The target is elongation factor 1-beta from Aeropyrum pernix.

Target sequence: MARVAVVVKVYPDDVSIDPKTLAERIKSKLPSGYEVLAEGEEPIAFGLKALKLVIAMNEDTEGGTEEVEQLLKNIEGVQEVEVENVSRMQ

Starting binder sequence: SSEERRRELFEELMSMVPEVLEKADPRVKRIILRTARQVRGRGVEAFSEEELEEMLEEHRRIAQ

Backbone model:
């Protein structure tokens, strides 16, 4: 079962939204086939922080990262999602 | 002094707002501007020296 690691940056829609809260929301809503492998924060400006995630998914997922991007964008408090990297897991 | 240093950091931070907005990802410029206005409105007393130093460090990376 070949998987890929997708590095995403998740931008909150307001400075008051804690990246850890976003991470927990995302973990609770990811369907089977997706797994959060790592999480971190990246400062943007003025105390605003992006959430960074490494998400494992099946290599053969139809549409590539489109499904996970859309799922993340629909999470409460998410303004925007950026896929920074997709790497095959070995 | 600590108070004098905080004022210097805050003024420098606010002076960088135009450059930070210009170089920021277009998708988040509105959020950054709103946050910058909130920071200016709260004033220097709302922030520790460490918080101001961290924000300023972030802004210098953006300006590079």
């Amino acid at each position: 079962m070949a998987r890929v690691a997708v590095v995403v940056k998740v931008y909150p829609d307001d400075v008051s939204i804690d990246p850890k809260t976003l991470a927990e929301r995302i973990k609770s809503k990811l369907p089977s086939g997706y797994e959060v492998l790592a999480e971190g924060e990246e400062p943007i400006a003025f105390g605003l922080k992006a959430l960074k995630l490494v998400i494992a998914m099946n290599e053969d997922t139809e549409g590539g990262t489109e499904e996970v991007e859309q799922l993340l964008k629909n999470i409460e408090g998410v303004q925007e999602v950026e896929v920074e990297n997709v790497s095959r897991m070995q | 002094s600590s108070e004098e240093r905080r004022r210097e950091l805050f003024e420098e931070l606010m002076s960088m707002v135009p450059e930070v907005l210009e170089k920021a990802d277009p998708r988040v410029k509105r959020i950054i501007l709103r946050t910058a206005r909130q920071v200016r409105g709260r004033g220097v007393e709302a922030f520790s020296e460490e918080e101001l130093e961290e924000m300023l460090e972030e802004h210098r990376r953006i300006a590079q």

All structures and binding effects described here are computational predictions, not experimental measurements.

The first step, M14V in the binder's first helix, gives a poorer predicted binder. Met14 rests against the target's Phe46, whereas valine makes no lasting contact, probably because it is too short to reach the ring. The starting design remains the parent sequence.

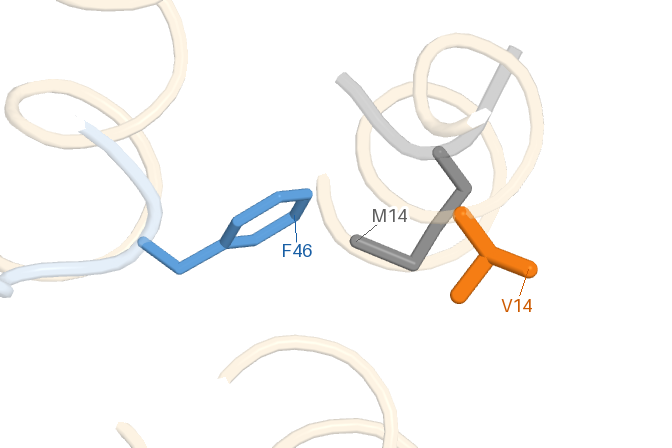
M14V beside target Phe46, with the old side chain in gray, the new one in orange and the target in blue. Here and below, any dashes link polar atoms that lie close in one sampled model; only those that persist from model to model count as bonds in the text.

I31G, in the second helix, ranks lower than the parent sequence. The binder's Ile31 lies against target Leu48 and Gln79, which glycine only grazes. Lost packing is a likely cause, and glycine may also loosen the helix.

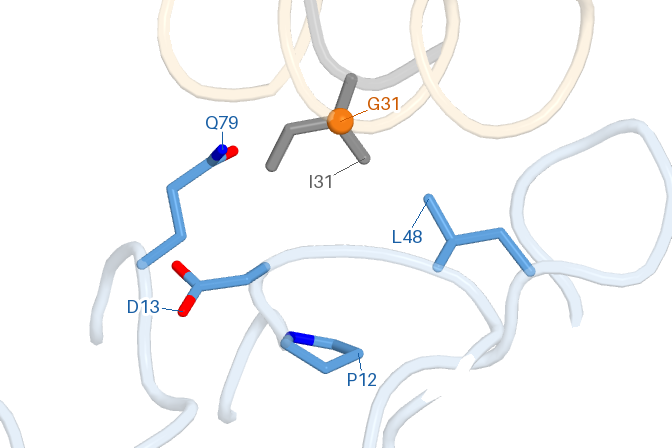
I31G with target Pro12, Asp13, Leu48 and Gln79.

Together, R27H, H59Y and I62V leave the ranking about the same. Binder Arg27 gives up its salt bridge to target Glu82 for a histidine hydrogen bond. In the third helix, Tyr59 loses the hold that His59 has on target Ala45 and Phe46, while position 62 stays peripheral. New packing elsewhere, including binder Ile31 against target Tyr11 and Glu80, may compensate. None of these mutations is kept.

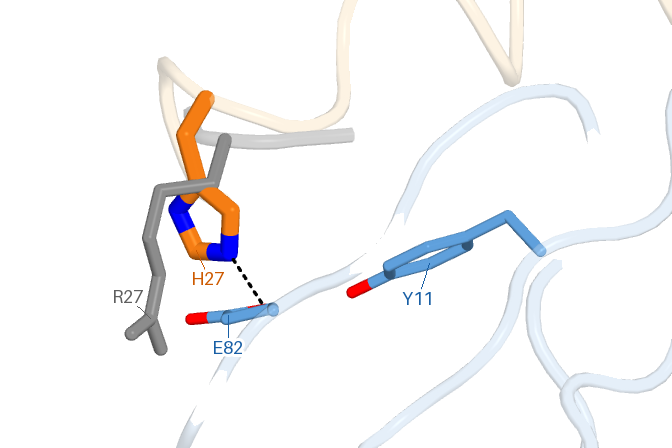
R27H near target Tyr11 and Glu82, with the old binder laid onto the new pose.

The mutation I31S is computed to be neutral and is not retained. Serine loses the isoleucine's packing but forms a hydrogen bond to the backbone of target Pro12, which plausibly offsets the loss.

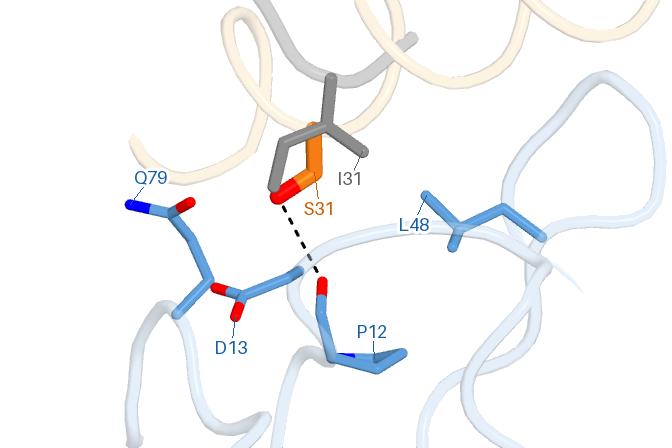
I31S with target Pro12, Asp13, Leu48 and Gln79.

With A36I, in the second helix, the design ranks level with the parent sequence, which stays in place. Alanine and isoleucine both touch target Phe46, so extra bulk here seems tolerated but unnecessary.

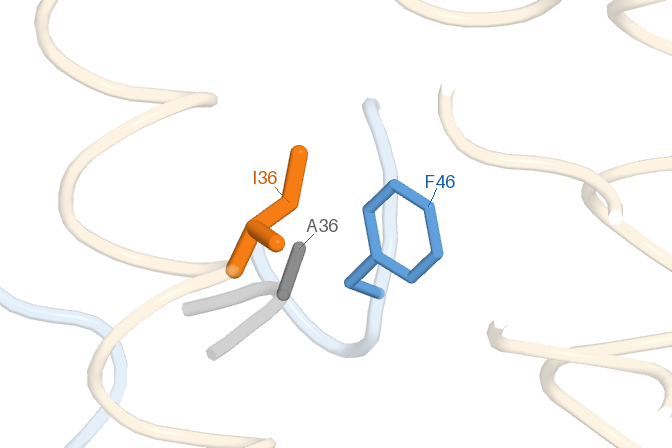
A36I beside target Phe46.

I31A ranks slightly worse and is dropped. Alanine only brushes target Pro12, Leu48 and Gln79. It offers neither isoleucine's packing nor serine's hydrogen bond, but suits a helix better than glycine, which may explain the mild penalty.

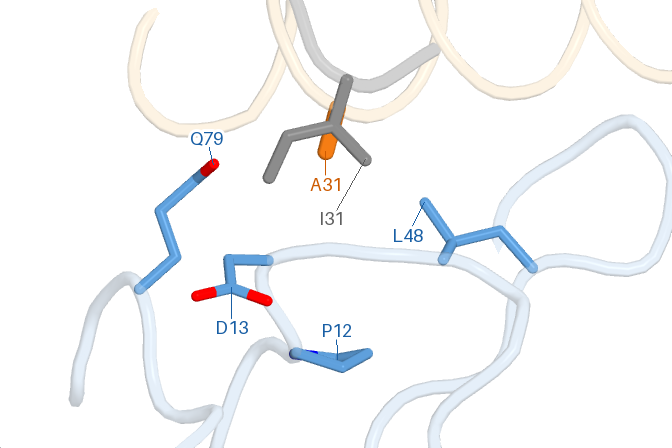
I31A with target Pro12, Asp13, Leu48 and Gln79.

The next step, R7Q in the first helix, makes no appreciable difference to the ranking. Neither side chain engages the target steadily, and the parent sequence keeps its arginine.

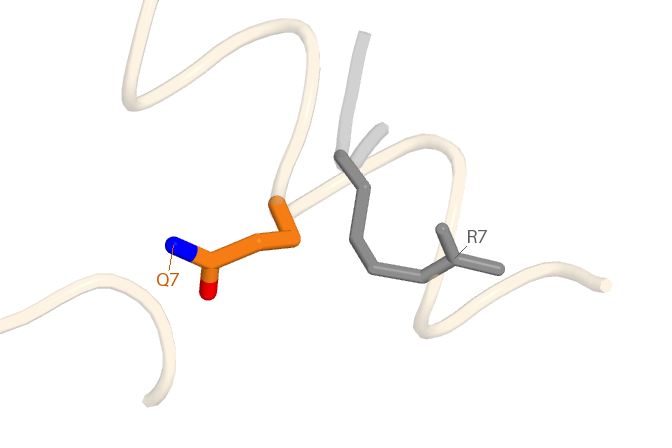
R7Q, with no target residue near enough to draw.

T35Y, in the second helix, is expected neither to help nor to hurt. Binder Thr35 sits against target Val15 and Phe46. Tyrosine spreads across target Asp14, Val15, Gly47 and Leu48 and hydrogen bonds to the backbone of Asp14 and Val15. It gives up Phe46, however, and binder Ile32 loses target Ala45, so gains and losses may cancel. Threonine stays.

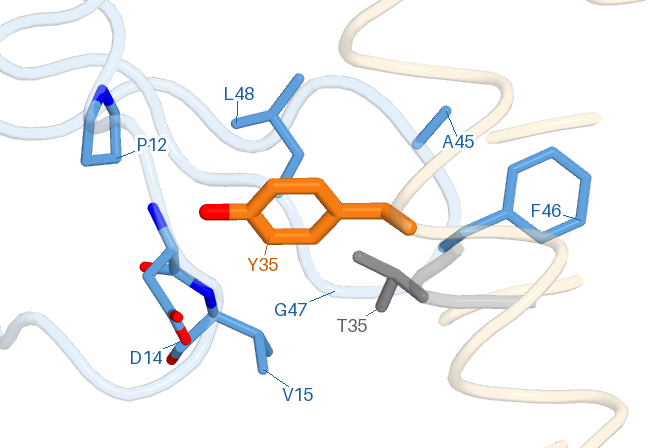
T35Y among target Asp14, Val15, Phe46, Gly47 and Leu48.

V28L, also in the second helix, yields a far better predicted binder and becomes the parent sequence. Both side chains meet target Tyr11, but the longer leucine may fit the ring more closely. Binder Ile31 also shifts from target Leu48 toward Tyr11 and Glu80, and binder Asp25 no longer sits near the like charge of target Glu82. These shifts also accompany the earlier triple mutation without benefit, which suggests that the leucine's own fit matters.

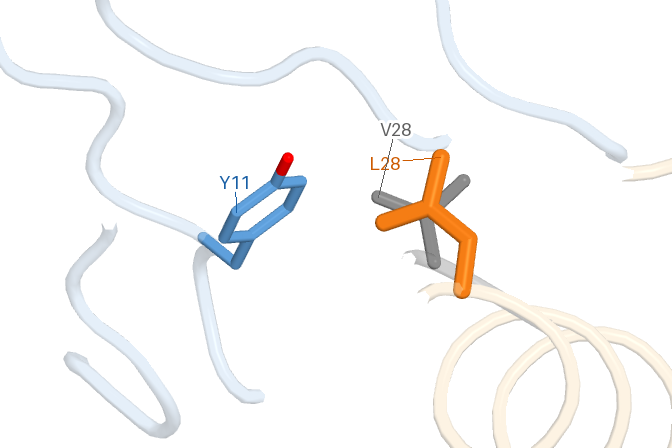
V28L beside target Tyr11, with the old binder laid onto the new pose.

Against this parent sequence, I31H ranks far lower and is discarded. Histidine keeps contact with target Tyr11 and hydrogen bonds to Glu80, but loses Gln79. Binder Arg27 loses its salt bridge to target Glu82, and binder Arg34 moves from target Asp13 to the Pro12 backbone. The polar ring appears to disturb its neighbors more than a new salt bridge, from binder Arg30 to target Glu80, can repay.

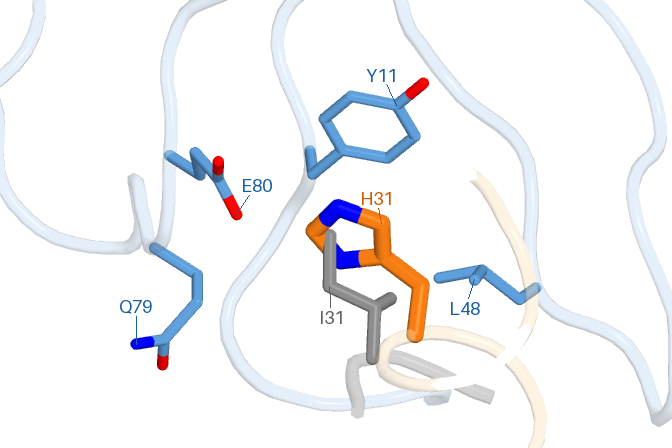
I31H with target Tyr11, Leu48, Gln79 and Glu80.

V17W, in the first helix, has little effect on the ranking and is not adopted in this step. Like valine, tryptophan leans on target Phe46. Binder Val39 gains contact with that ring as binder Val20 loses it, apparently an even exchange.

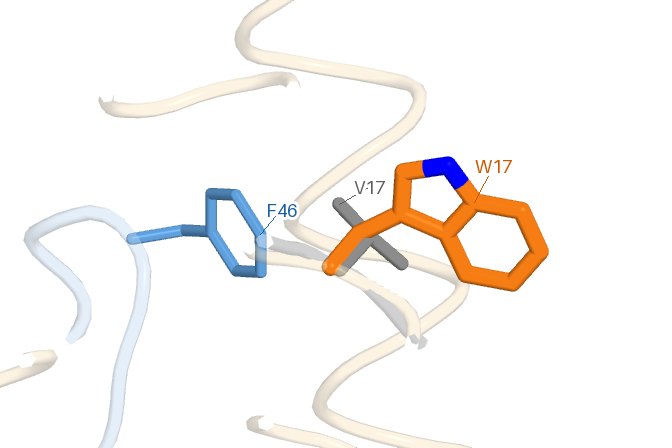
V17W beside target Phe46.

In the third helix, E58V is computed to be favorable and joins the parent sequence. Glutamate and valine both lie against target Pro43, but a nonpolar side chain is probably a better partner for the proline ring than a charged one. Binder Val39 also comes into contact with target Phe46.

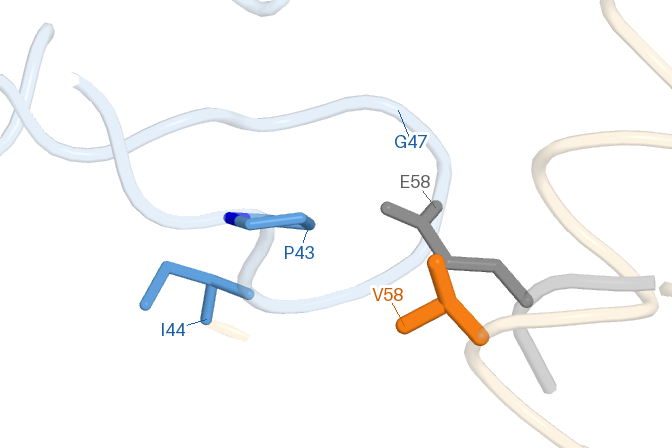
E58V with target Pro43, Ile44 and Gly47.

A step combining V17W, E54S and H59N ranks slightly higher, and all three mutations are carried forward. Binder Trp17 maintains contact with target Phe46, and position 54 has no steady partner before or after. Binder Asn59 preserves the histidine's packing on Phe46 and its hydrogen bond to that residue's backbone, while binder Ile62 takes over target Ala45. The small gain cannot be assigned to any one mutation.

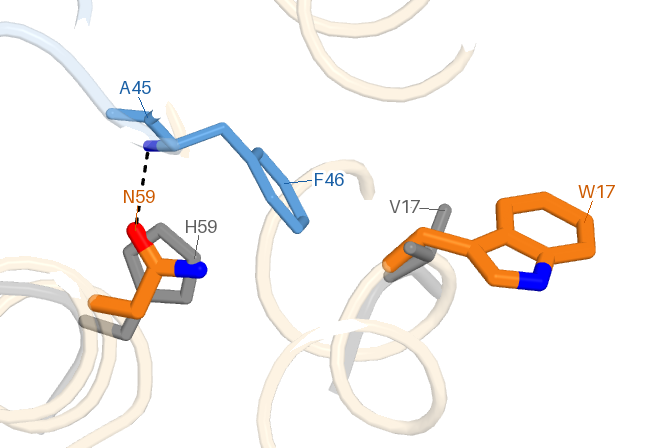
H59N and V17W near target Ala45 and Phe46.

K29R, in the second helix, ranks about equal to the parent sequence and is left out. Neither basic side chain has a steady target partner, and the loss of contact between binder Ile32 and target Ile44 carries no evident cost.

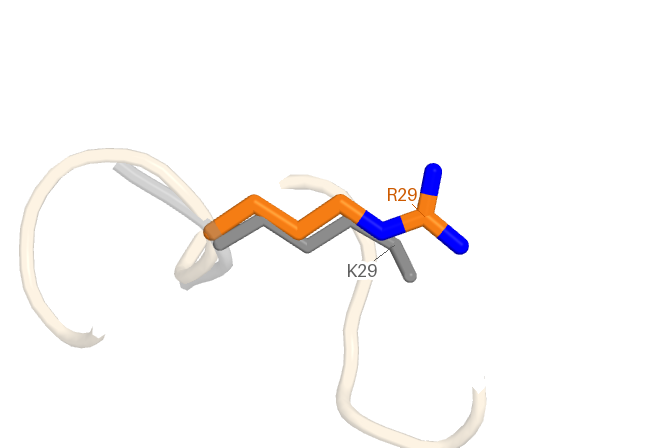
K29R, with no target residue near enough to draw.

The best design overall carries V17W, V28L, E54S, E58V and H59N. It ranks far higher than the starting design, and its interface is predicted with confidence.

Final binder sequence: SSEERRRELFEELMSMWPEVLEKADPRLKRIILRTARQVRGRGVEAFSEEELESMLEVNRRIAQ

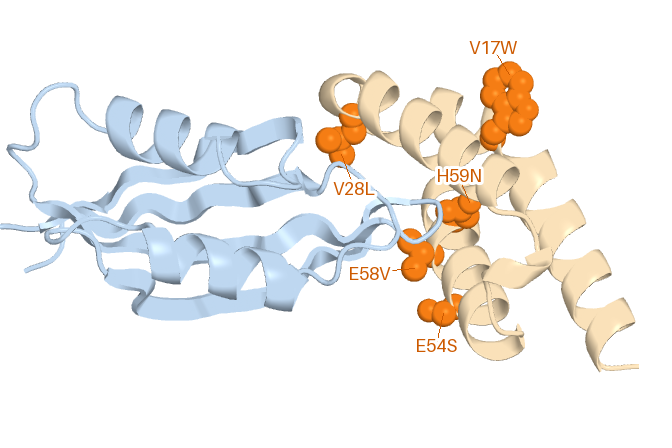
The final complex, with the target in pale blue, the binder in pale orange and side chains that differ from the start as orange spheres.

The predictions favor a binder that surrounds target Phe46 with largely nonpolar side chains from all three helices, here Leu13, Trp17, Val20, Ile32, Thr35, Ala36, Val39 and Met55, while binder Asn59 hydrogen bonds to its backbone. The clearest gains come from aliphatic residues outside this cluster: leucine at binder position 28 against target Tyr11, and valine at 58 against target Pro43. Isoleucine suits position 31, where it meets target Tyr11, Gln79 and Glu80.

Polar contacts complete the modelled interface. Binder Arg27 and Arg42 pair with target Glu82 and Asp14 respectively, and binder Arg34 and Gln38 hydrogen bond to the backbone of the target loop around Asp13. The predictions disfavor shortening binder Met14 to valine and placing histidine, glycine or, more mildly, alanine at 31. Added bulk alone at binder position 17, 35 or 36 brings no computed benefit.